# A nanobody on the helical surface of FliS

The surface covered by this nanobody lay mostly across helices of FliS, a bacterial flagellar export chaperone. Its middle was largely nonpolar, built from proline, alanine, leucine and tryptophan, while acidic side chains and loops lined its edges.

FliS sequence: MKQPGPQYLKTMVETASPVRNIVALYEKCLLHLTSARKSLAAGEIACKAESLRKAMDILFYLDKALDGAEPEAAQPLHASYQMILAQLSVANSENSPEALGLAEKWLAGLLEAWQGIAPDGKKTGPGGKYP

Starting nanobody sequence: QLQLVESGGGLVQPGGSLRLSCEASGFTASRFIMGWYRQAPGKQRELVAVIYGSSLTFYADSVKGRFTISRDNAKNTVYLQMNSLRPEDTAIYYCAATAVRLGGLKAYWGKGTPVTVSS

Structure prediction before any mutation:
Amino acid sequence: MKQPGPQYLKTMVETASPVRNIVALYEKCLLHLTSARKSLAAGEIACKAESLRKAMDILFYLDKALDGAEPEAAQPLHASYQMILAQLSVANSENSPEALGLAEKWLAGLLEAWQGIAPDGKKTGPGGKYP
Amino acid sequence: QLQLVESGGGLVQPGGSLRLSCEASGFTASRFIMGWYRQAPGKQRELVAVIYGSSLTFYADSVKGRFTISRDNAKNTVYLQMNSLRPEDTAIYYCAATAVRLGGLKAYWGKGTPVTVSS
Repeated sequence: MKQPGPQYLKTMVETASPVRNIVALYEKCLLHLTSARKSLAAGEIACKAESLRKAMDILFYLDKALDGAEPEAAQPLHASYQMILAQLSVANSENSPEALGLAEKWLAGLLEAWQGIAPDGKKTGPGGKYP
Repeated sequence: QLQLVESGGGLVQPGGSLRLSCEASGFTASRFIMGWYRQAPGKQRELVAVIYGSSLTFYADSVKGRFTISRDNAKNTVYLQMNSLRPEDTAIYYCAATAVRLGGLKAYWGKGTPVTVSS
């Protein structure tokens, strides 16, 4: 996938379960951050910037998708996505491995939370391995 | 049946502390995005703090540095430690669990616990 435009993201959301769609988008976003970190370490600034742009595009899409949710339910995720986007902006403008690492940590934490949430339509039972 | 019960609210002087508890039943709270919200009279309900996954937390700017959200998975309970309380913290505090549903996110709310900060 060279350019994850709005149409690709929309098709992914429309053809899979809501939880699976979100997990897939987070995983793709993290892959782009891994690519950005490798490019940054190699001094390949243009490749780093392109990888960060792809990651930010996914986050913008995720944030916009919250417009259809209950506003109060969306607040925590909206705030988290804006914070991650701010860290990625710093990572990009300052070539900062530290800002990139913070964004990766936050996104991985959100992914863990999504993977532990009961799938829509399930009534009971633990779905994940939480303490 | 998913339920959230808040407790620990009350009357406190400015500068004081309170610890709110939110006990979950009918679900495992560590599998949800758990948060505290508050609604002052005449105002919209606003986010105070949220905890994601194992340790990721977010706070509203107005409470950062004074409030701490935490969880105790053995008790299926989420806490809000409120220090250095101010009159503007007076509100009904609500616990919420956010779940993923078809078509987006859905929040489930507790009944609320009132907090009054006044001399």

Every structure and binding outcome described here came from computation, not from experiment. Residues are numbered sequentially along each chain, without an antibody numbering scheme.

In the starting model, the nanobody's second binding loop, CDR2, lay over FliS Pro76, Trp106 and Leu110. CDR1 met the target around Gly116, CDR3 reached from FliS Ala69 to Asp120, and framework residues gathered around FliS Glu72. This design was the current lead at the outset, and each candidate was a single substitution in the current lead, judged against it.

## Around the nanobody's binding loops

The first candidate changed arginine 31 to serine in CDR1, and predicted binding was reduced. Arg31 had hydrogen-bonded to the backbone of FliS Gly116 and rested against Gly116 and Ala118. Serine only grazed the target's Ala113 and Ile117, probably being too short to do the same job. Arginine stayed.

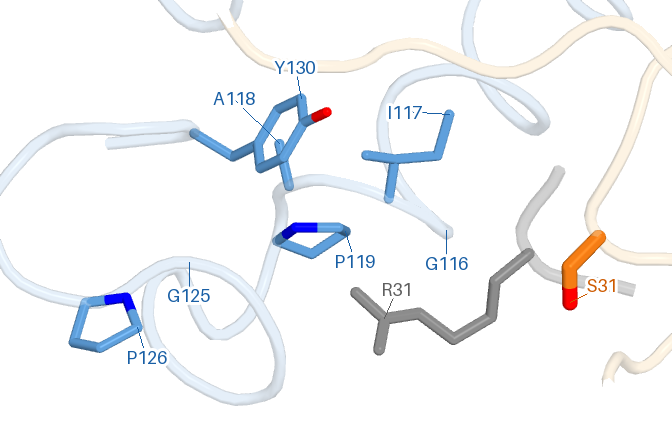
Arginine 31 to serine, with the old side chain in gray, the new one in orange, and FliS residues including Gly116 and Ala118 in blue. Dashes in these pictures mark polar contacts in a single prediction; the description keeps to bonds found in a majority of the models.

Changing valine 50 to isoleucine in CDR2 left predicted binding essentially unchanged. Either side chain leaned on FliS Pro76. The nanobody settled differently, its Tyr52 gaining contact with the target's Ala113 and Pro119 while its Tyr37 lost a hydrogen bond to the FliS Glu72 backbone. These changes may have balanced out, and valine was kept.

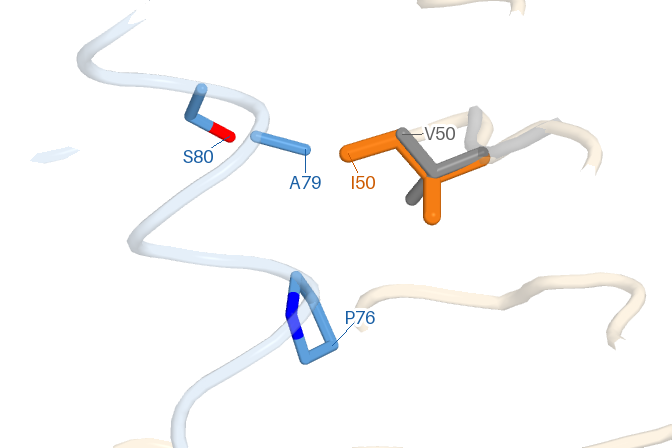
Valine 50 to isoleucine beside FliS Pro76, Ala79 and Ser80, with the old binder overlaid on the new pose.

In CDR3, alanine 107 to aspartate reduced predicted binding. Alanine had touched FliS Ala73, and its backbone had hydrogen-bonded to FliS Glu70. The candidate adopted a different pose, with aspartate only brushing the target's Arg53. A negative charge may have been unwelcome near FliS Glu70 and Glu72, and the substitution was dropped.

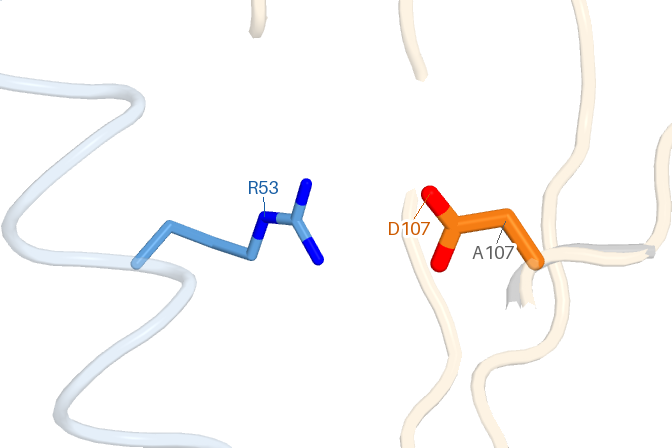
Alanine 107 to aspartate with FliS Arg53, the old binder overlaid on the new pose.

With leucine 56 to serine in CDR2, predicted binding stayed about level. Leucine had covered FliS Trp106, Gly109 and Leu110, whereas serine made only glancing contact with the target's Lys105, Trp106 and Gly109. The nanobody moved and found other contacts, including its Phe32 against FliS Ile117, which may have compensated. The current lead retained leucine.

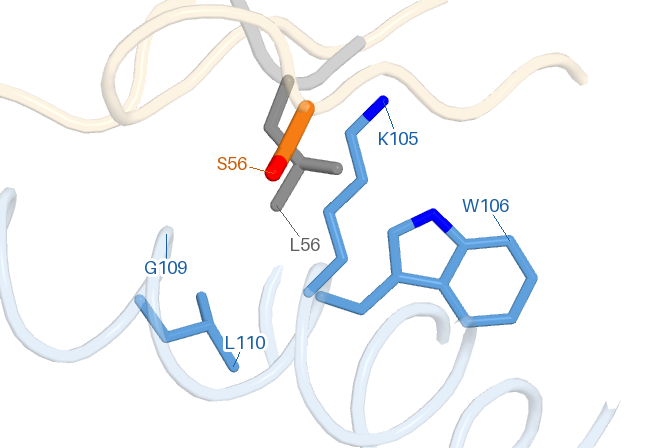
Leucine 56 to serine near FliS Lys105, Trp106, Gly109 and Leu110.

Nearby, tyrosine 52 to isoleucine reduced predicted binding. Tyrosine had lain against FliS Pro76, Leu77 and Leu110, hydrogen-bonding to the target's Ser80 and to the backbone of Pro76 and Leu77. Isoleucine kept only the Leu110 contact. This site appeared to suit a broad ring with a polar tip, and tyrosine remained.

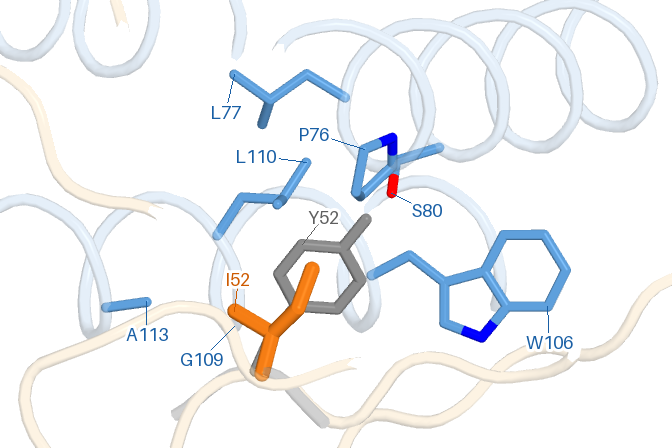
Tyrosine 52 to isoleucine among FliS Pro76, Leu77, Ser80 and Leu110.

## The FliS loop at Ala69 and the adjoining helix

Glycine 104 to threonine in CDR3 improved predicted binding. Glycine had made no consistent contact, but threonine hydrogen-bonded to the backbone of FliS Gly68 and Ala69. Where a helix gives way to a loop, backbone groups are often free to pair with a hydroxyl, which plausibly explained the gain. This candidate became the current lead.

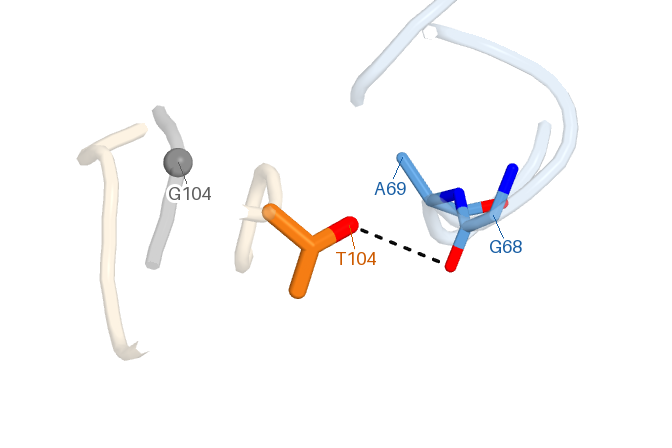
Glycine 104 to threonine beside FliS Gly68 and Ala69.

When a candidate changed tyrosine 52 to histidine in CDR2, predicted binding was reduced. Histidine preserved the hydrogen bond to FliS Ser80 and the contact with Leu110, but lost hold of the target's Pro76 and Leu77. The nanobody also moved, and its Thr104 lost the bond to FliS Gly68. A smaller polar ring seemed insufficient, and tyrosine stayed.

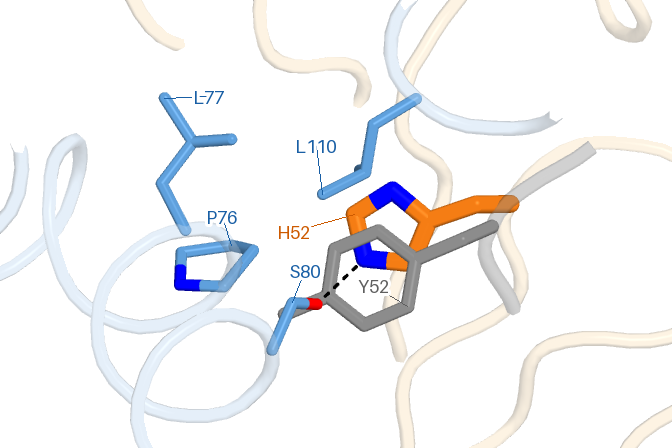
Tyrosine 52 to histidine near FliS Pro76, Leu77, Ser80 and Leu110, with the old binder overlaid on the new pose.

Leucine 105 to isoleucine in CDR3 greatly reduced predicted binding. Leucine had nestled among FliS Ala69, Ala73, Ala74 and Leu77. Isoleucine, which branches closer to the backbone, gave up Ala69 and Ala74 and reached the target's Trp114. In the altered pose, framework residues Tyr37 and Arg45 lost contacts with FliS Glu72. Leucine was retained.

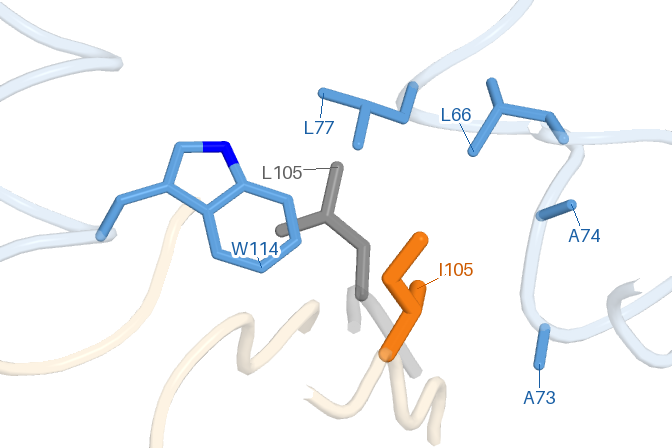
Leucine 105 to isoleucine among FliS Ala73, Ala74, Leu77 and Trp114, with the old binder overlaid on the new pose.

At the same position, leucine 105 to valine reduced predicted binding, though less severely. Valine touched the same target residues as isoleucine, and the nanobody again moved, separating its Tyr52 from FliS Pro76. Both replacements were hydrophobic and branched at the beta carbon, suggesting that shape mattered here beyond hydrophobicity alone. Leucine stayed.

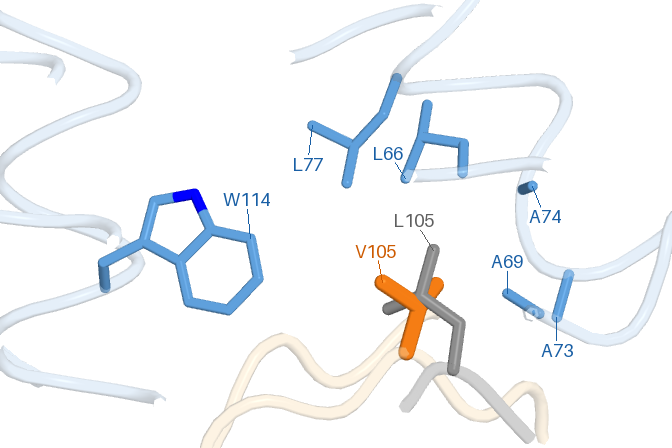
Leucine 105 to valine among FliS Ala69, Ala73, Leu77 and Trp114.

## CDR3 near FliS Pro18 and Asp120

Changing glycine 103 to methionine reduced predicted binding. Methionine sat against FliS Pro18, which glycine had scarcely reached, while the nanobody's Tyr37 exchanged contact with FliS Glu72 for Gln75 and Pro76. The contacts did not clearly explain the loss, although the loop may have benefited from glycine's flexibility. Glycine was kept.

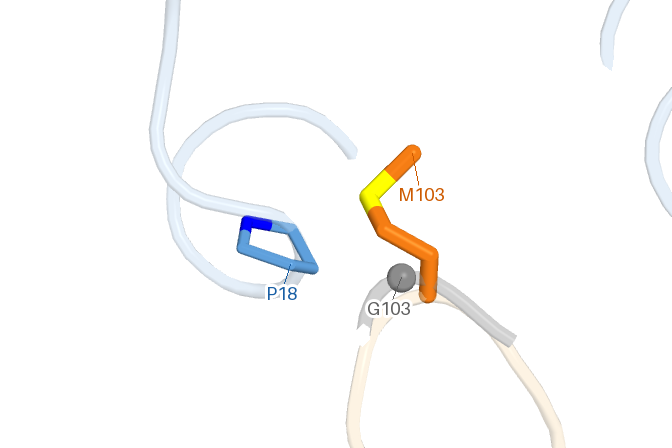
Glycine 103 to methionine beside FliS Pro18.

For leucine 102 to isoleucine, predicted binding was also reduced. Leucine had no persistent target contact in the current lead, and isoleucine gained one with FliS Pro18. However, the nanobody's Tyr52 lost its hydrogen bond and nonpolar contact with FliS Leu77, a cost that may have outweighed the local gain. The candidate was set aside.

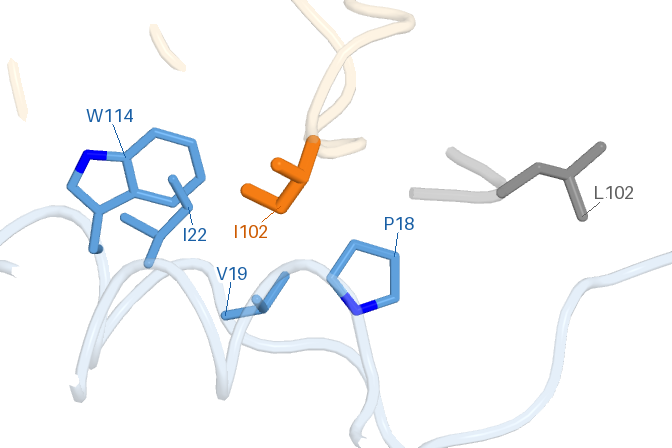
Leucine 102 to isoleucine near FliS Pro18, Val19, Ile22 and Trp114, with the old binder overlaid on the new pose.

Alanine 99 to glycine greatly improved predicted binding. Neither residue held a steady contact with the target. Elsewhere, the nanobody's Arg31 gained hydrogen bonds to the backbone of FliS Gly116 and Ala118, and its Phe32 met Ala118, although its Leu105 left FliS Ala74 and Leu77. Removing a methyl group may have let the loops settle more favorably. This became the current lead, carrying Gly99 and Thr104.

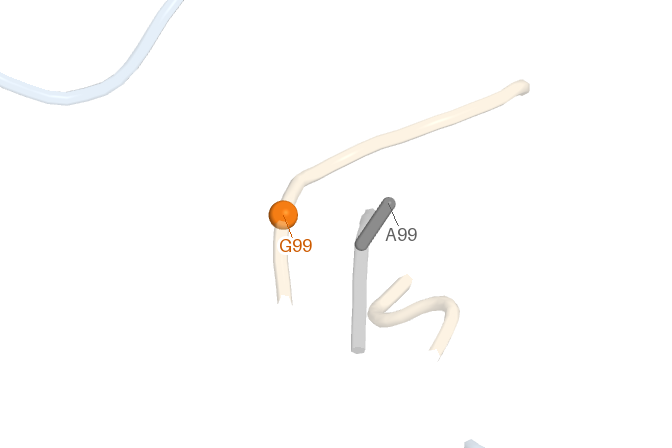
Alanine 99 to glycine, with no FliS residue close enough to be drawn.

Arginine 101 to serine left predicted binding about the same. Both residues only skimmed FliS Asp120. Arginine had formed a salt bridge with that aspartate in the starting model, but not in the current lead, so there was apparently little to lose. Arginine remained.

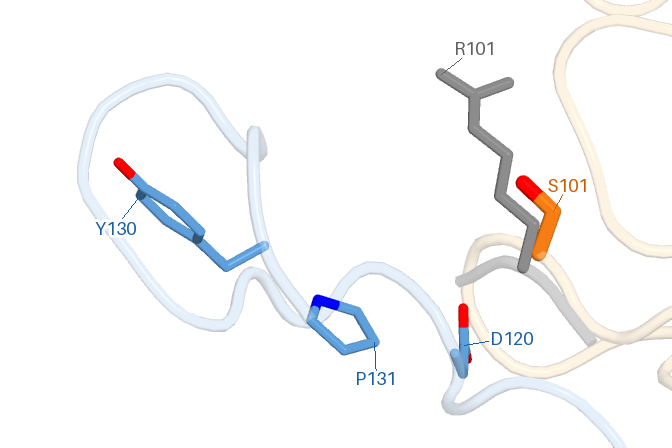
Arginine 101 to serine near FliS Asp120, Tyr130 and Pro131.

## The FliS helix at Leu110 and the loop beyond

In CDR2, serine 55 to glycine improved predicted binding. Neither residue engaged FliS consistently. The nanobody's Ile33 gained contact with FliS Pro76 and Leu77, and its Tyr52 with FliS Ala113. Meanwhile, Tyr52 lost its hydrogen bond to FliS Leu77 and its contact with Trp106, and neighboring Ser54 lost a bond to FliS Glu112. Glycine may have eased the loop's turn, and it joined Gly99 and Thr104 in the current lead.

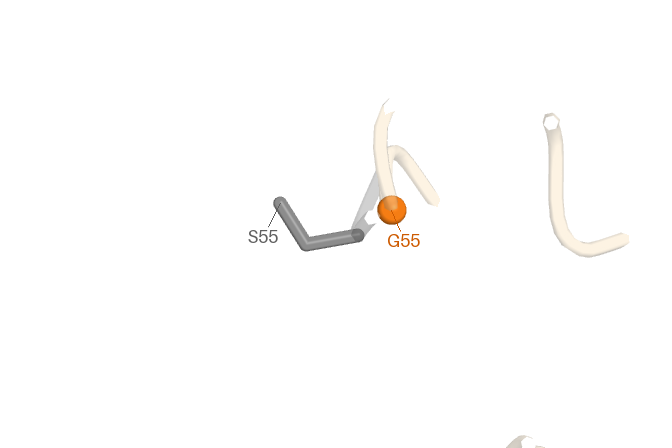
Serine 55 to glycine, with no FliS residue near enough to be drawn.

After a change of arginine 31 to lysine in CDR1, predicted binding was effectively unchanged. Lysine lost the hydrogen bond to FliS Gly116, but still lay against FliS Ala118 and kept the backbone-to-backbone bond with it. Together with the earlier serine result, this suggested that a long, positively charged side chain sufficed. Arginine was retained.

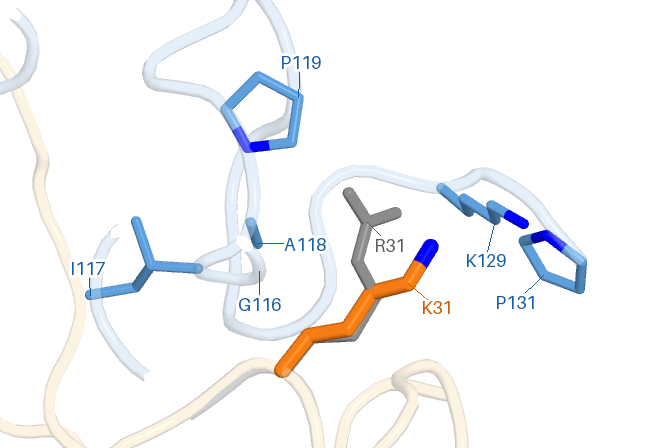
Arginine 31 to lysine near FliS Gly116, Ala118 and Pro131.

Tyrosine 52 to isoleucine, now made in the current lead's altered CDR2, sharply reduced predicted binding. Tyrosine's hydrogen bonds to FliS Pro76 and Ser80 disappeared along with its nonpolar contacts, and isoleucine rested instead on the target's Trp106 and Gly109. As the nanobody moved, its Arg31 and Phe32 lost FliS Ala118, suggesting that tyrosine helped position CDR1 as well. Tyrosine stayed.

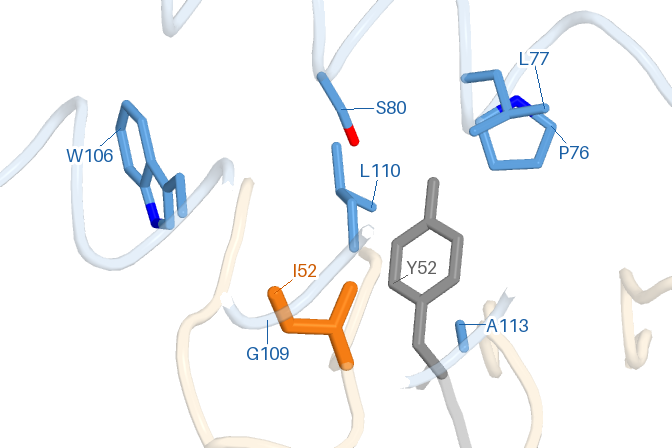
Tyrosine 52 to isoleucine among FliS Pro76, Ser80, Trp106 and Gly109.

Leucine 102 to phenylalanine in CDR3 made no appreciable difference to predicted binding. The hydrogen bond to FliS Asp120 came from the nanobody's backbone and survived the substitution. The ring added contact with FliS Lys122 without evident benefit, so leucine was kept.

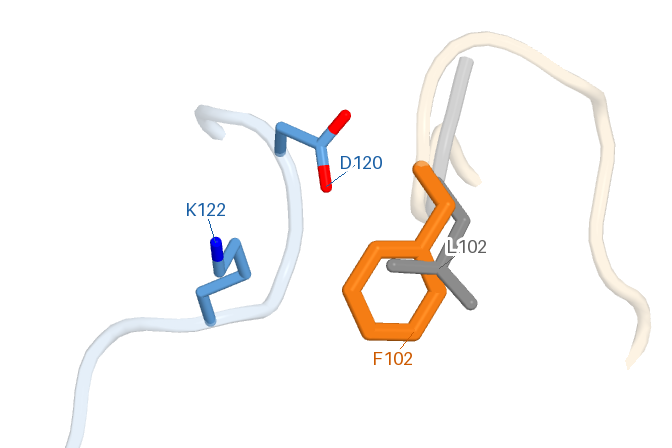
Leucine 102 to phenylalanine beside FliS Asp120 and Lys122.

## The whole interface

The best design combined serine 55 to glycine, alanine 99 to glycine and glycine 104 to threonine. Its predicted binding was greatly improved over the start, and its interface was modelled with confidence.

Final nanobody sequence: QLQLVESGGGLVQPGGSLRLSCEASGFTASRFIMGWYRQAPGKQRELVAVIYGSGLTFYADSVKGRFTISRDNAKNTVYLQMNSLRPEDTAIYYCAATGVRLGTLKAYWGKGTPVTVSS

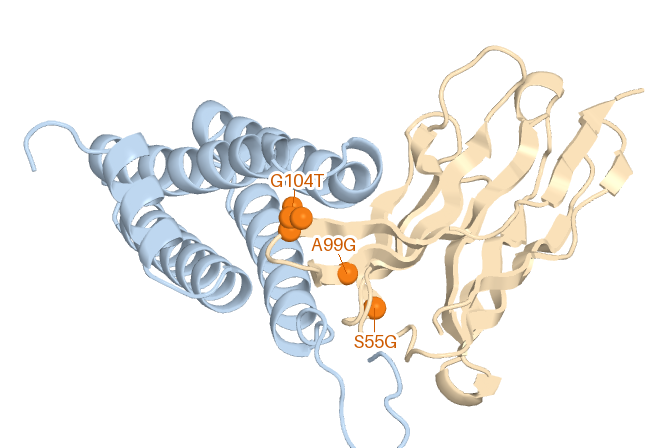
The final complex, with FliS in pale blue, the nanobody in pale orange, and side chains that differ from the start as orange spheres.

The predictions favored a nanobody anchored by tyrosine at 52, with its ring against FliS Pro76, Leu77 and Leu110 and its hydroxyl within reach of Ser80. They also favored leucine at 105 against the target's alanines, a long basic residue at 31 beside FliS Ala118, and threonine at 104, although its initial hydrogen bonds were not evident in the final model. Glycine was preferred at 55 and 99, probably for loop shape. Framework residues Tyr37, Arg45 and Trp109 surrounded FliS Glu72, but were never substituted.

Nanobody positions 50, 56 and 101 tolerated the replacements tried, and 102 accepted phenylalanine but not isoleucine. The predictions argued against smaller side chains at 52, beta-branched ones at 105, serine at 31, methionine at 103 and aspartate at 107. On this surface, an added local contact did not reliably improve predicted binding, and the fit of the loops as a whole appeared to matter more.